# Sequence changes in a minibinder against a Lactobacillales ligase

The target is UDP-N-acetylmuramoylalanyl-D-glutamyl-2,6-diaminopimelate--D-alanyl-D-alanine ligase from Lactobacillales.

Target sequence: MKLTIHEVAQVVGAKNDVSIFEDTQLEKAEFDSRLIATGDLFVPLKGARDGHDFIETAFENGATATLSEKEIANHPYILVDDVLAAFQSLASYYLEKMDVDVFAVTGSNGKTTTKDMLAHLLSTTYKTYKTQGNYNNEIGLPYTVLHMPEGTEKLVLEMGQDHLGDIHLLSELAHPKQPS

Starting binder sequence: DDFIEVYIRTRKKKIFFTFQPPFRSGDRSDISRSLFRFVLPVLEKVFPDDDDVLEAIREALERR

The predicted pose of the binder on its target:
Amino acid sequence: MKLTIHEVAQVVGAKNDVSIFEDTQLEKAEFDSRLIATGDLFVPLKGARDGHDFIETAFENGATATLSEKEIANHPYILVDDVLAAFQSLASYYLEKMDVDVFAVTGSNGKTTTKDMLAHLLSTTYKTYKTQGNYNNEIGLPYTVLHMPEGTEKLVLEMGQDHLGDIHLLSELAHPKQPS
Amino acid sequence: DDFIEVYIRTRKKKIFFTFQPPFRSGDRSDISRSLFRFVLPVLEKVFPDDDDVLEAIREALERR
Repeated sequence: MKLTIHEVAQVVGAKNDVSIFEDTQLEKAEFDSRLIATGDLFVPLKGARDGHDFIETAFENGATATLSEKEIANHPYILVDDVLAAFQSLASYYLEKMDVDVFAVTGSNGKTTTKDMLAHLLSTTYKTYKTQGNYNNEIGLPYTVLHMPEGTEKLVLEMGQDHLGDIHLLSELAHPKQPS
Repeated sequence: DDFIEVYIRTRKKKIFFTFQPPFRSGDRSDISRSLFRFVLPVLEKVFPDDDDVLEAIREALERR
């Protein structure tokens, strides 16, 4: 994603003073501490276990910085009230920054096939990226956006039928607050 | 009944349309025909200035 610590902090509305940290470029935003590589931003999400418990492991694996809901000693961090909301806001910013055409597919049966066929059609002429696996929920959608290769021209998203209104990114893309 | 919703956002336009995919025993060509039959004409009306996108879709549908 090629964003810097200070840029991310500005986008997500960091609550701490990040100017004390070197403004290092970040590689990927990653929520699985086992997948962290050198230069990554760790995104400690809450699930079966609290991702904040793995912040030290993420830095051991090469993280450059972490989002956090708590103060962190000895590591660069970006303090926010809600890590998931920050992750989604960062994805919305990156989507606008990349200036990509978005094709979002939802509905009942056939949405995965429709998404795959549409991405295939677009990929014959354009650099095209699509939802991988079942990454179609409130975590998977921002993850897909932030992992989109630089220079992607067309982004094809698959979405769960009821998630469109729950994700700011997609409600701004598919259902503008002002009727069109 | 089953339906597909497609939302498209570009620099210039936000577009929404729906279609009912024809179902024939899981035949993937039925989904492709629905895409061509319903999606391409809508894209042609909405993206009259983006011939490259429309041509890419048409060319891909003609590939065997």

All structures and effects described here come from computation, not from experiment.

## The second helix and the end of the first strand

The first mutant carries p.Ile57Leu in the binder's second helix, where isoleucine only grazes target Leu121. The modelled interface deteriorates, and the starting sequence remains the working design. Leucine does pack against Leu121, so the contacts do not explain the loss.

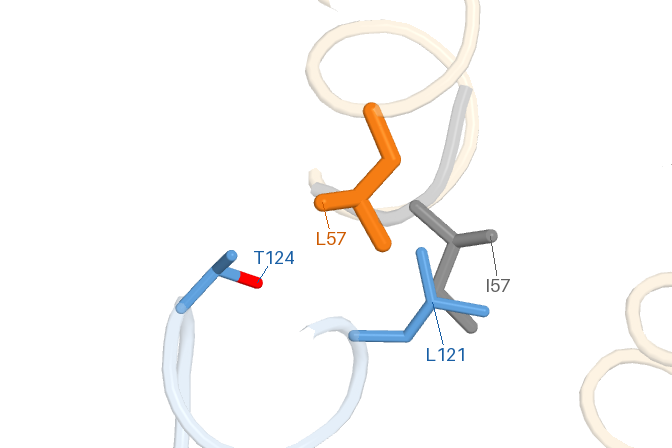
Binder p.Ile57Leu near target Leu121 and Thr124, with the old side chain gray, the new one orange and target residues blue. Dashes in these pictures mark polar contacts in a single prediction; a bond that most other predictions lack is treated as absent in the text.

The change p.Arg11Leu replaces a loop arginine that lies against target Asp99 and forms a salt bridge with it. The modelled interface deteriorates, and arginine is retained. No reliable placement emerges for the mutant; plausibly, leucine fails because it cannot pair with the carboxylate.

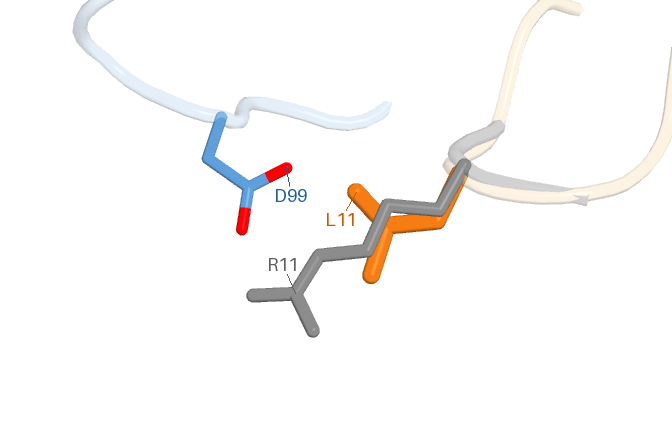
Binder p.Arg11Leu beside target Asp99.

In the first strand, p.Ile8Val shortens a side chain resting on target Phe103. The modelled interface is essentially unchanged, and isoleucine stays. Valine still reaches Phe103. Binder Phe23 and Val39 gain contacts with target Gly110 and Leu121, respectively, while binder Ile31 leaves target Thr113.

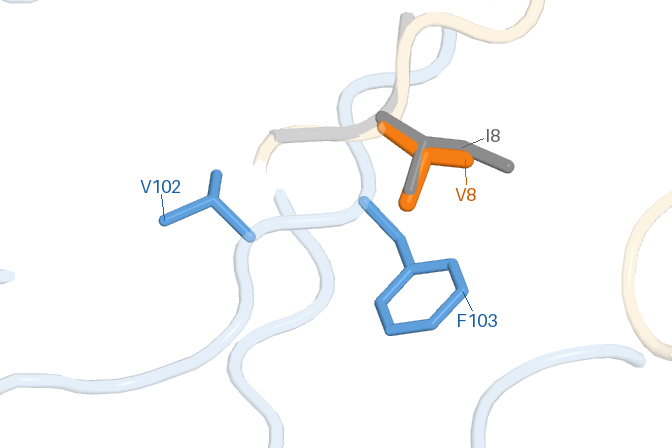
Binder p.Ile8Val with target Val102 and Phe103.

The next mutant, p.Val53Tyr, enlarges a second-helix residue that touches target Tyr126. The modelled interface holds steady, and the change is not adopted. Tyrosine hydrogen-bonds to the backbone of target Leu121 and Leu122 and lies against Leu121, Thr125 and Tyr126, yet these added contacts bring no evident benefit.

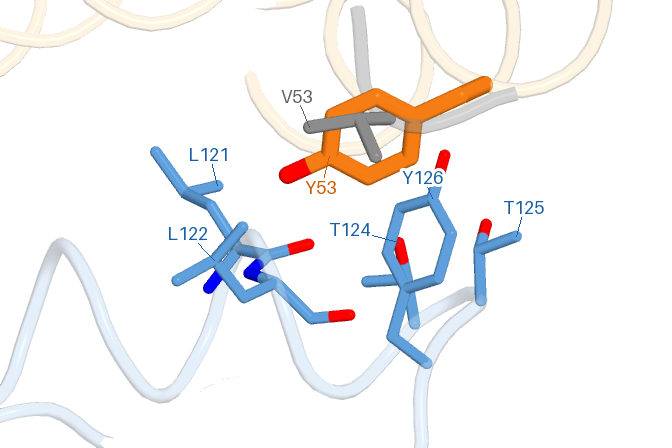
Binder p.Val53Tyr among target Leu121, Leu122, Thr125 and Tyr126.

## The paired strand and the helical face

One mutant combines p.Ile4Ala, p.Glu5Val, p.Phe23Met and p.Ala60Asp. In the binder's first strand, Ile4 contacts target Gly110, Lys111 and Thr114, and Glu5 pairs with the backbone of target Thr106. Binder loop residue Phe23 has no stable partner, and second-helix Ala60 skims target Leu121. The modelled interface deteriorates sharply, and the set is discarded. The binder cannot be placed with confidence. Lost isoleucine packing or a charge beside Leu121 could contribute, but neither is tested alone.

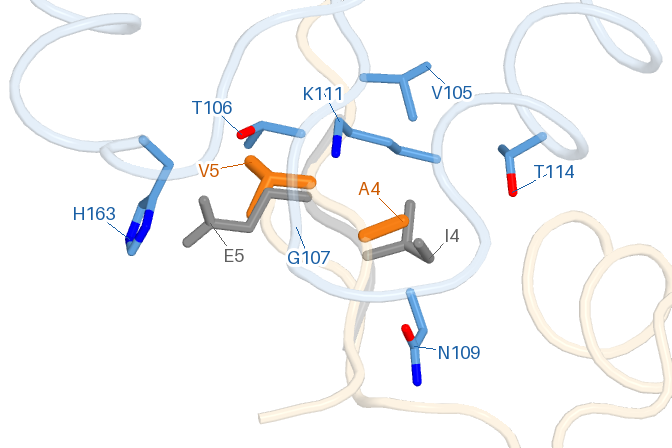
Binder p.Ile4Ala and p.Glu5Val near target Thr106, Lys111 and Thr114.

Another joins p.Arg9Met, p.Asp50Pro, p.Ile57Val and p.Ala60Gln. The binder's strand residue Arg9 forms a salt bridge with target Glu96 and a backbone hydrogen bond with target Val102. Its loop residue Asp50 lightly touches target Tyr126, while its Ile57 and Ala60 brush target Leu121. Together the changes make the modelled interface deteriorate, and none is kept. Met9 preserves the backbone bond and contacts target Val102 and Ser171, Val57 meets target Leu121, and Gln60 hydrogen-bonds to target His120. Neither Pro50 nor binder Val53 holds Tyr126. The missing salt bridge is one possible cause.

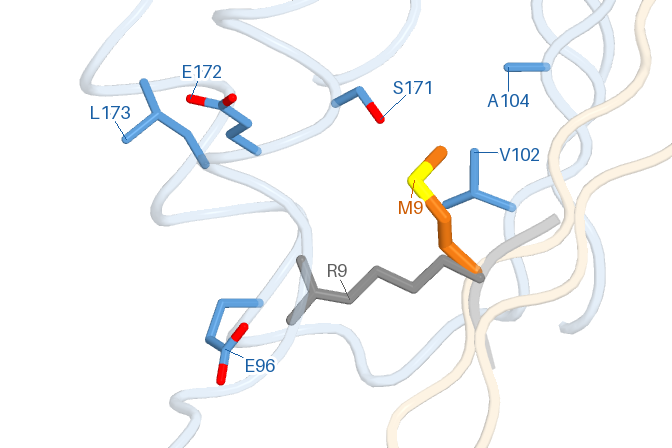
Binder p.Arg9Met with target Glu96, Val102 and Ser171.

With p.Val53Leu, the second-helix valine on target Tyr126 gives way to a longer aliphatic residue. The modelled interface improves, and this mutant becomes the working design. Leucine reaches target Leu122, and binder Asp50 settles against Tyr126. Leucine may fit this nonpolar patch better than short valine or bulky tyrosine, and it generally favors helices more than either.

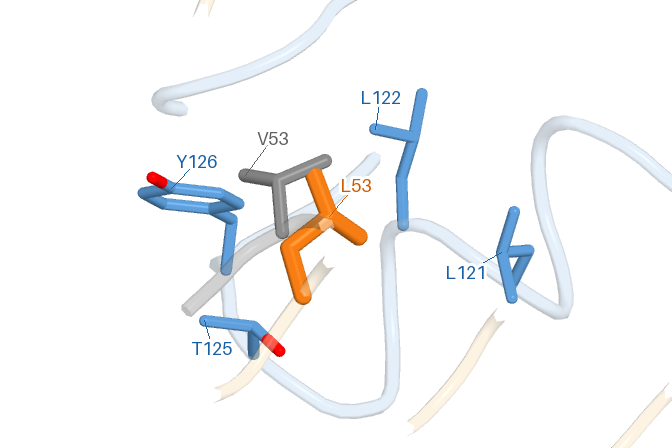
Binder p.Val53Leu near target Leu122, Thr125 and Tyr126.

The changes p.Phe3Trp, p.Ile8Val, p.Leu35Gln and p.Phe36Leu come together. The binder's loop residue Phe3 lies on target Gly107 and Ser108, its Ile8 on target Phe103, and its first-helix Leu35 and Phe36 on target Met117 and Leu121, respectively. A large deterioration of the modelled interface follows, so the working design stands. The packing partners persist, while Trp3 adds target Thr106 and Gln35 hydrogen-bonds to target Thr114. Polar glutamine may be costly against methionine, although no single change can be blamed.

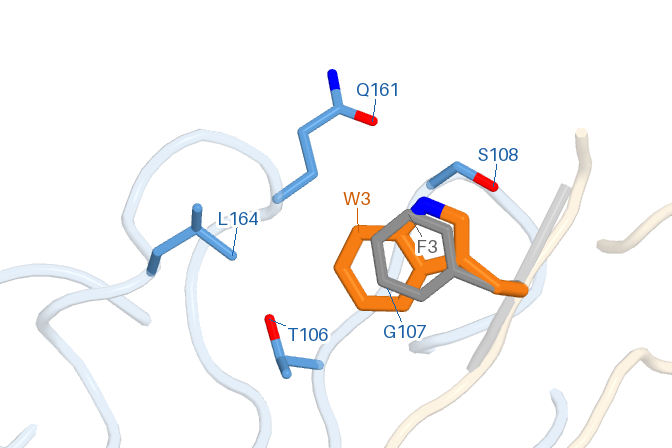
Binder p.Phe3Trp with target Thr106, Gly107, Ser108 and Gln161.

In the first strand, p.Val6Ala trims a residue in marginal contact with target Ala104 and Val105. The modelled interface deteriorates markedly, and valine remains. Alanine makes the same faint contacts, leaving the result unexplained by them. Valine's β-branched side chain may help hold the strand in shape.

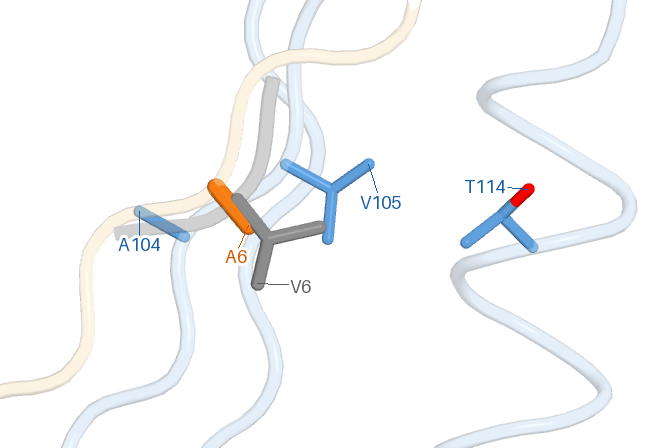
Binder p.Val6Ala near target Ala104, Val105 and Thr114.

## The loops and the adjoining helix

The next mutant carries p.Phe3Trp, p.Phe47Tyr, p.Asp52Arg and p.Ala56Val. In the binder's loops, Phe3 rests on target Gly107 and Ser108, and Phe47 on target Phe103 and Lys154. In its second helix, Asp52 just reaches target Thr125, and Ala56 grazes target Leu121 and Thr124. Here the modelled interface improves, and all four changes enter the working design.

Trp3 retains the backbone bonds to Ser108 and extends onto target Thr106. Tyr47 keeps the ring's packing and adds hydrogen bonds to target Asp101 and Lys154. Val56 packs against Thr124, while Arg52 remains peripheral. Binder Val6, Leu35 and Leu43 also gain contacts. Broader packing and the new hydroxyl probably help, but their contributions cannot be separated.

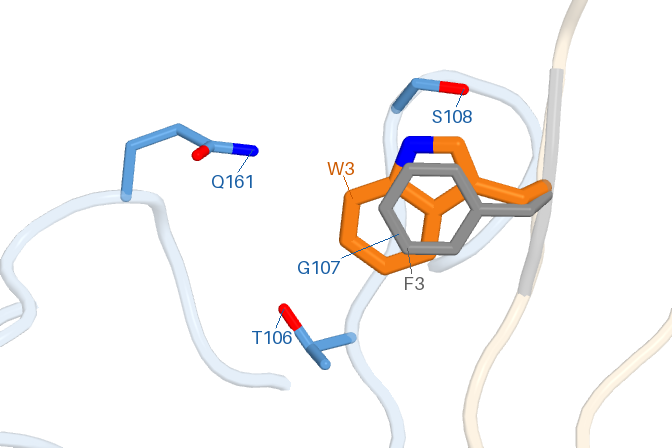
Binder p.Phe3Trp beside target Thr106, Gly107, Ser108 and Gln161.

The change p.Tyr47Glu replaces the loop ring that engages target Asp101, Phe103 and Lys154. The modelled interface deteriorates severely, and tyrosine is kept. Glutamate loses those interactions and puts a negative charge near Asp101, and first-helix contacts also fall away. Repulsion and lost aromatic packing are the likely reasons.

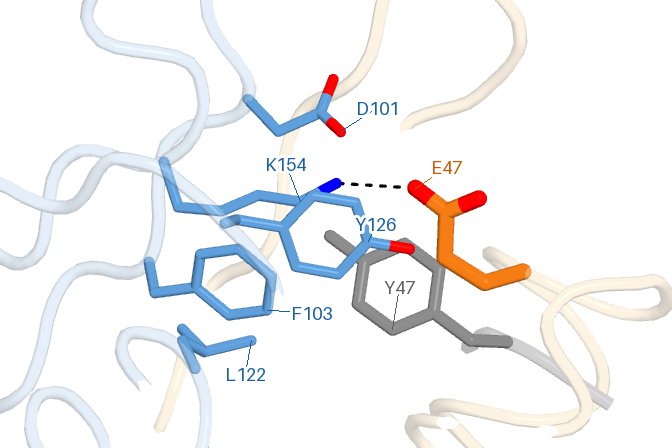
Binder p.Tyr47Glu among target Asp101, Phe103 and Lys154.

## Strand side chains and the interface rim

A further mutant combines p.Glu5Asp, p.Tyr7Lys, p.Arg9Leu and p.Leu53Ser. Binder Glu5, Tyr7 and Arg9 pair with the backbones of target Thr106, Ala104 and Val102, respectively. Tyr7 also touches target Leu170, Arg9 bridges to target Glu96, and binder Leu53 contacts target Leu122 and Thr125. The modelled interface deteriorates greatly, and the set is dropped. Backbone pairing survives, but the Leu170 contact and salt bridge vanish, Ser53 shifts to target Tyr126, and helical packing thins. This suggests that strand pairing needs support from side chains.

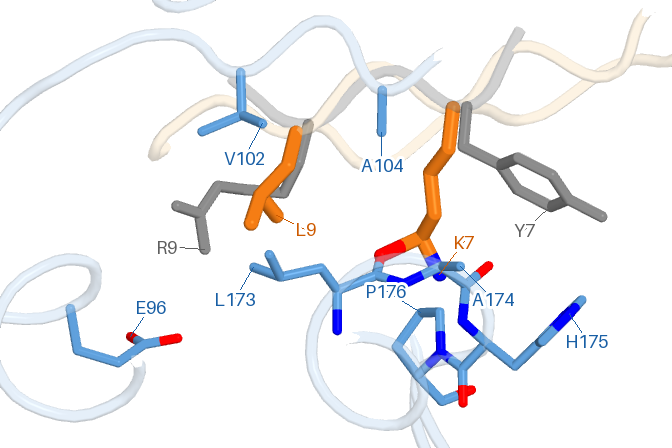
Binder p.Tyr7Lys and p.Arg9Leu near target Glu96, Val102 and Ala104.

On its own, p.Arg9Tyr exchanges the strand's partner for target Glu96 for an aromatic residue. The modelled interface deteriorates, so arginine stays. Tyrosine keeps the backbone bond to target Val102 and contacts target Leu170 and Ala174. As the methionine and leucine mutants also suggest, a neutral side chain seems a poor substitute for the charge pair.

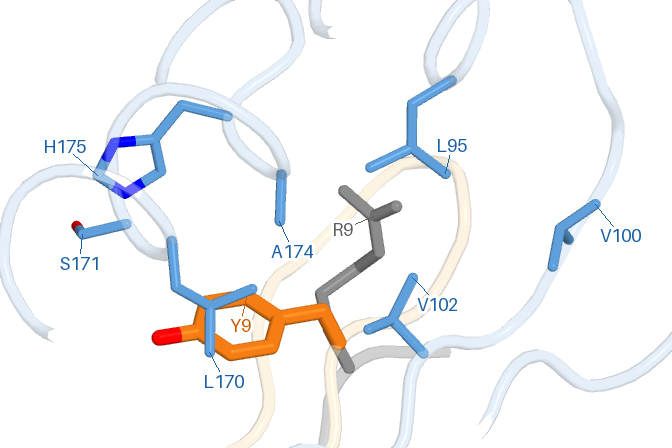
Binder p.Arg9Tyr with target Val102, Leu170 and Ala174.

The change p.Ile8Val recurs in the current working design, where isoleucine still lies on target Phe103. The modelled interface improves, and valine is carried forward. It retains Phe103, while binder Tyr7 and Arg9 gain target Ala174 and Leu173, respectively. Binder Glu5 loses its packing against target Thr106, as does binder Leu53 against target Leu122. Because the same change is neutral in the starting design, its benefit appears to depend on the surrounding sequence, perhaps through a small shift of the strand.

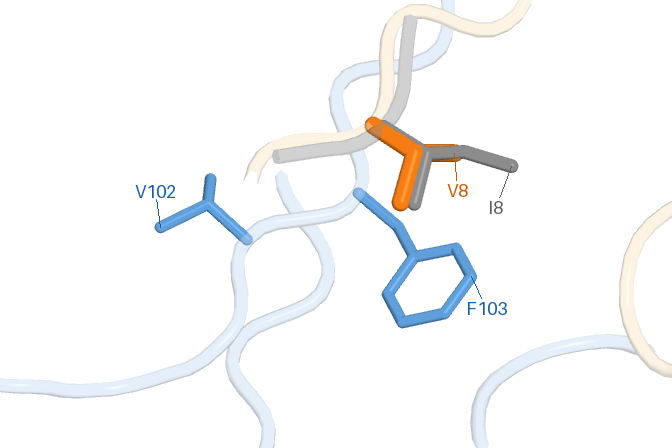
Binder p.Ile8Val beside target Val102 and Phe103.

With p.Phe23Met, a flexible chain replaces a loop ring resting on target Asn109. The modelled interface is about the same, and phenylalanine remains. Methionine finds no lasting partner, implying that this contact contributes little.

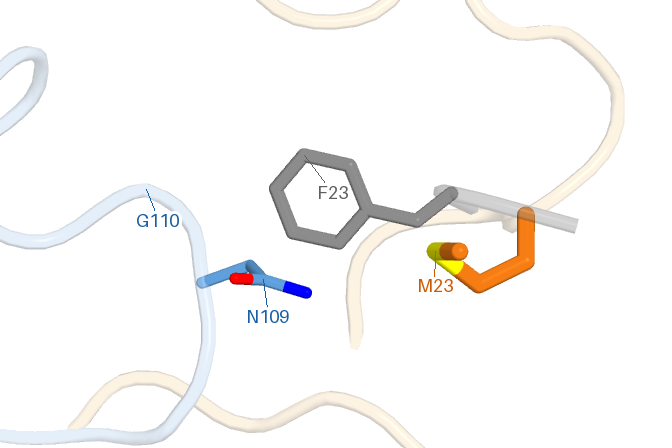
Binder p.Phe23Met near target Asn109 and Gly110.

In the second helix, p.Val56Thr introduces a hydroxyl where valine meets target Thr124. No appreciable difference appears in the modelled interface, and valine is retained. Threonine keeps the contact, probably because its shape is similar. Binder Leu53 regains target Leu122, while binder Phe23 leaves target Asn109.

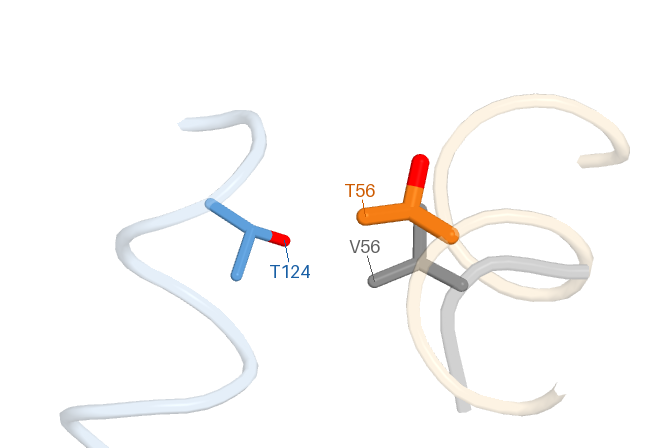
Binder p.Val56Thr beside target Thr124.

## The whole interface

The best design carries p.Phe3Trp, p.Ile8Val, p.Phe47Tyr, p.Asp52Arg, p.Val53Leu and p.Ala56Val. Its interface is confidently predicted and greatly improved over that of the starting binder.

Final binder sequence: DDWIEVYVRTRKKKIFFTFQPPFRSGDRSDISRSLFRFVLPVLEKVYPDDDRLLEVIREALERR

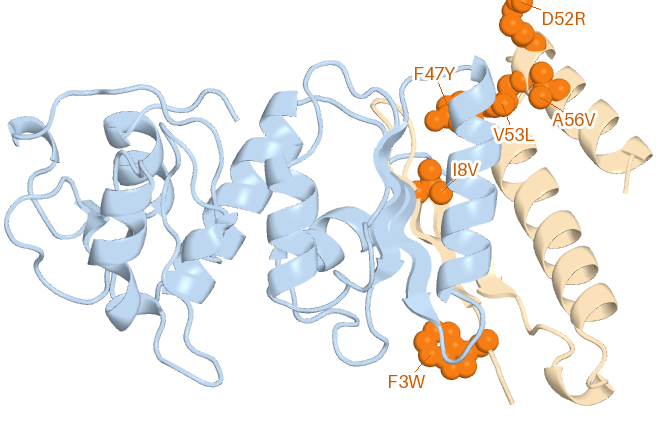
The final complex, with the target pale blue, the binder pale orange and side chains that differ from the start as orange spheres.

The predictions favor a binder strand whose positions 3, 5, 7 and 9 pair with the backbones of target Ser108, Thr106, Ala104 and Val102. They prefer valine to alanine at binder position 6 and, in the final background, valine at position 8 against target Phe103. Arginines at binder positions 9 and 11 complement target Glu96 and Asp99.

Nonpolar binder residues at positions 35, 36, 39 and 43 cover the target's Met117, Leu118, Leu121 and Leu122. Leucine is preferred at position 53, although its contacts vary. Tyrosine at position 47 suits the mixed aromatic and charged site of target Asp101, Phe103 and Lys154, while binder Trp3, Arg52 and Val56 are supported only as part of a group. Positions 23 and 56 tolerate the substitutions tested singly.

For predicted binding, the changes to avoid are neutralizing Arg9 or Arg11, trimming Val6 and placing an acid beside target Asp101. Polar replacements for binder Leu35 or Leu53 also merit caution, although that evidence comes from combined changes.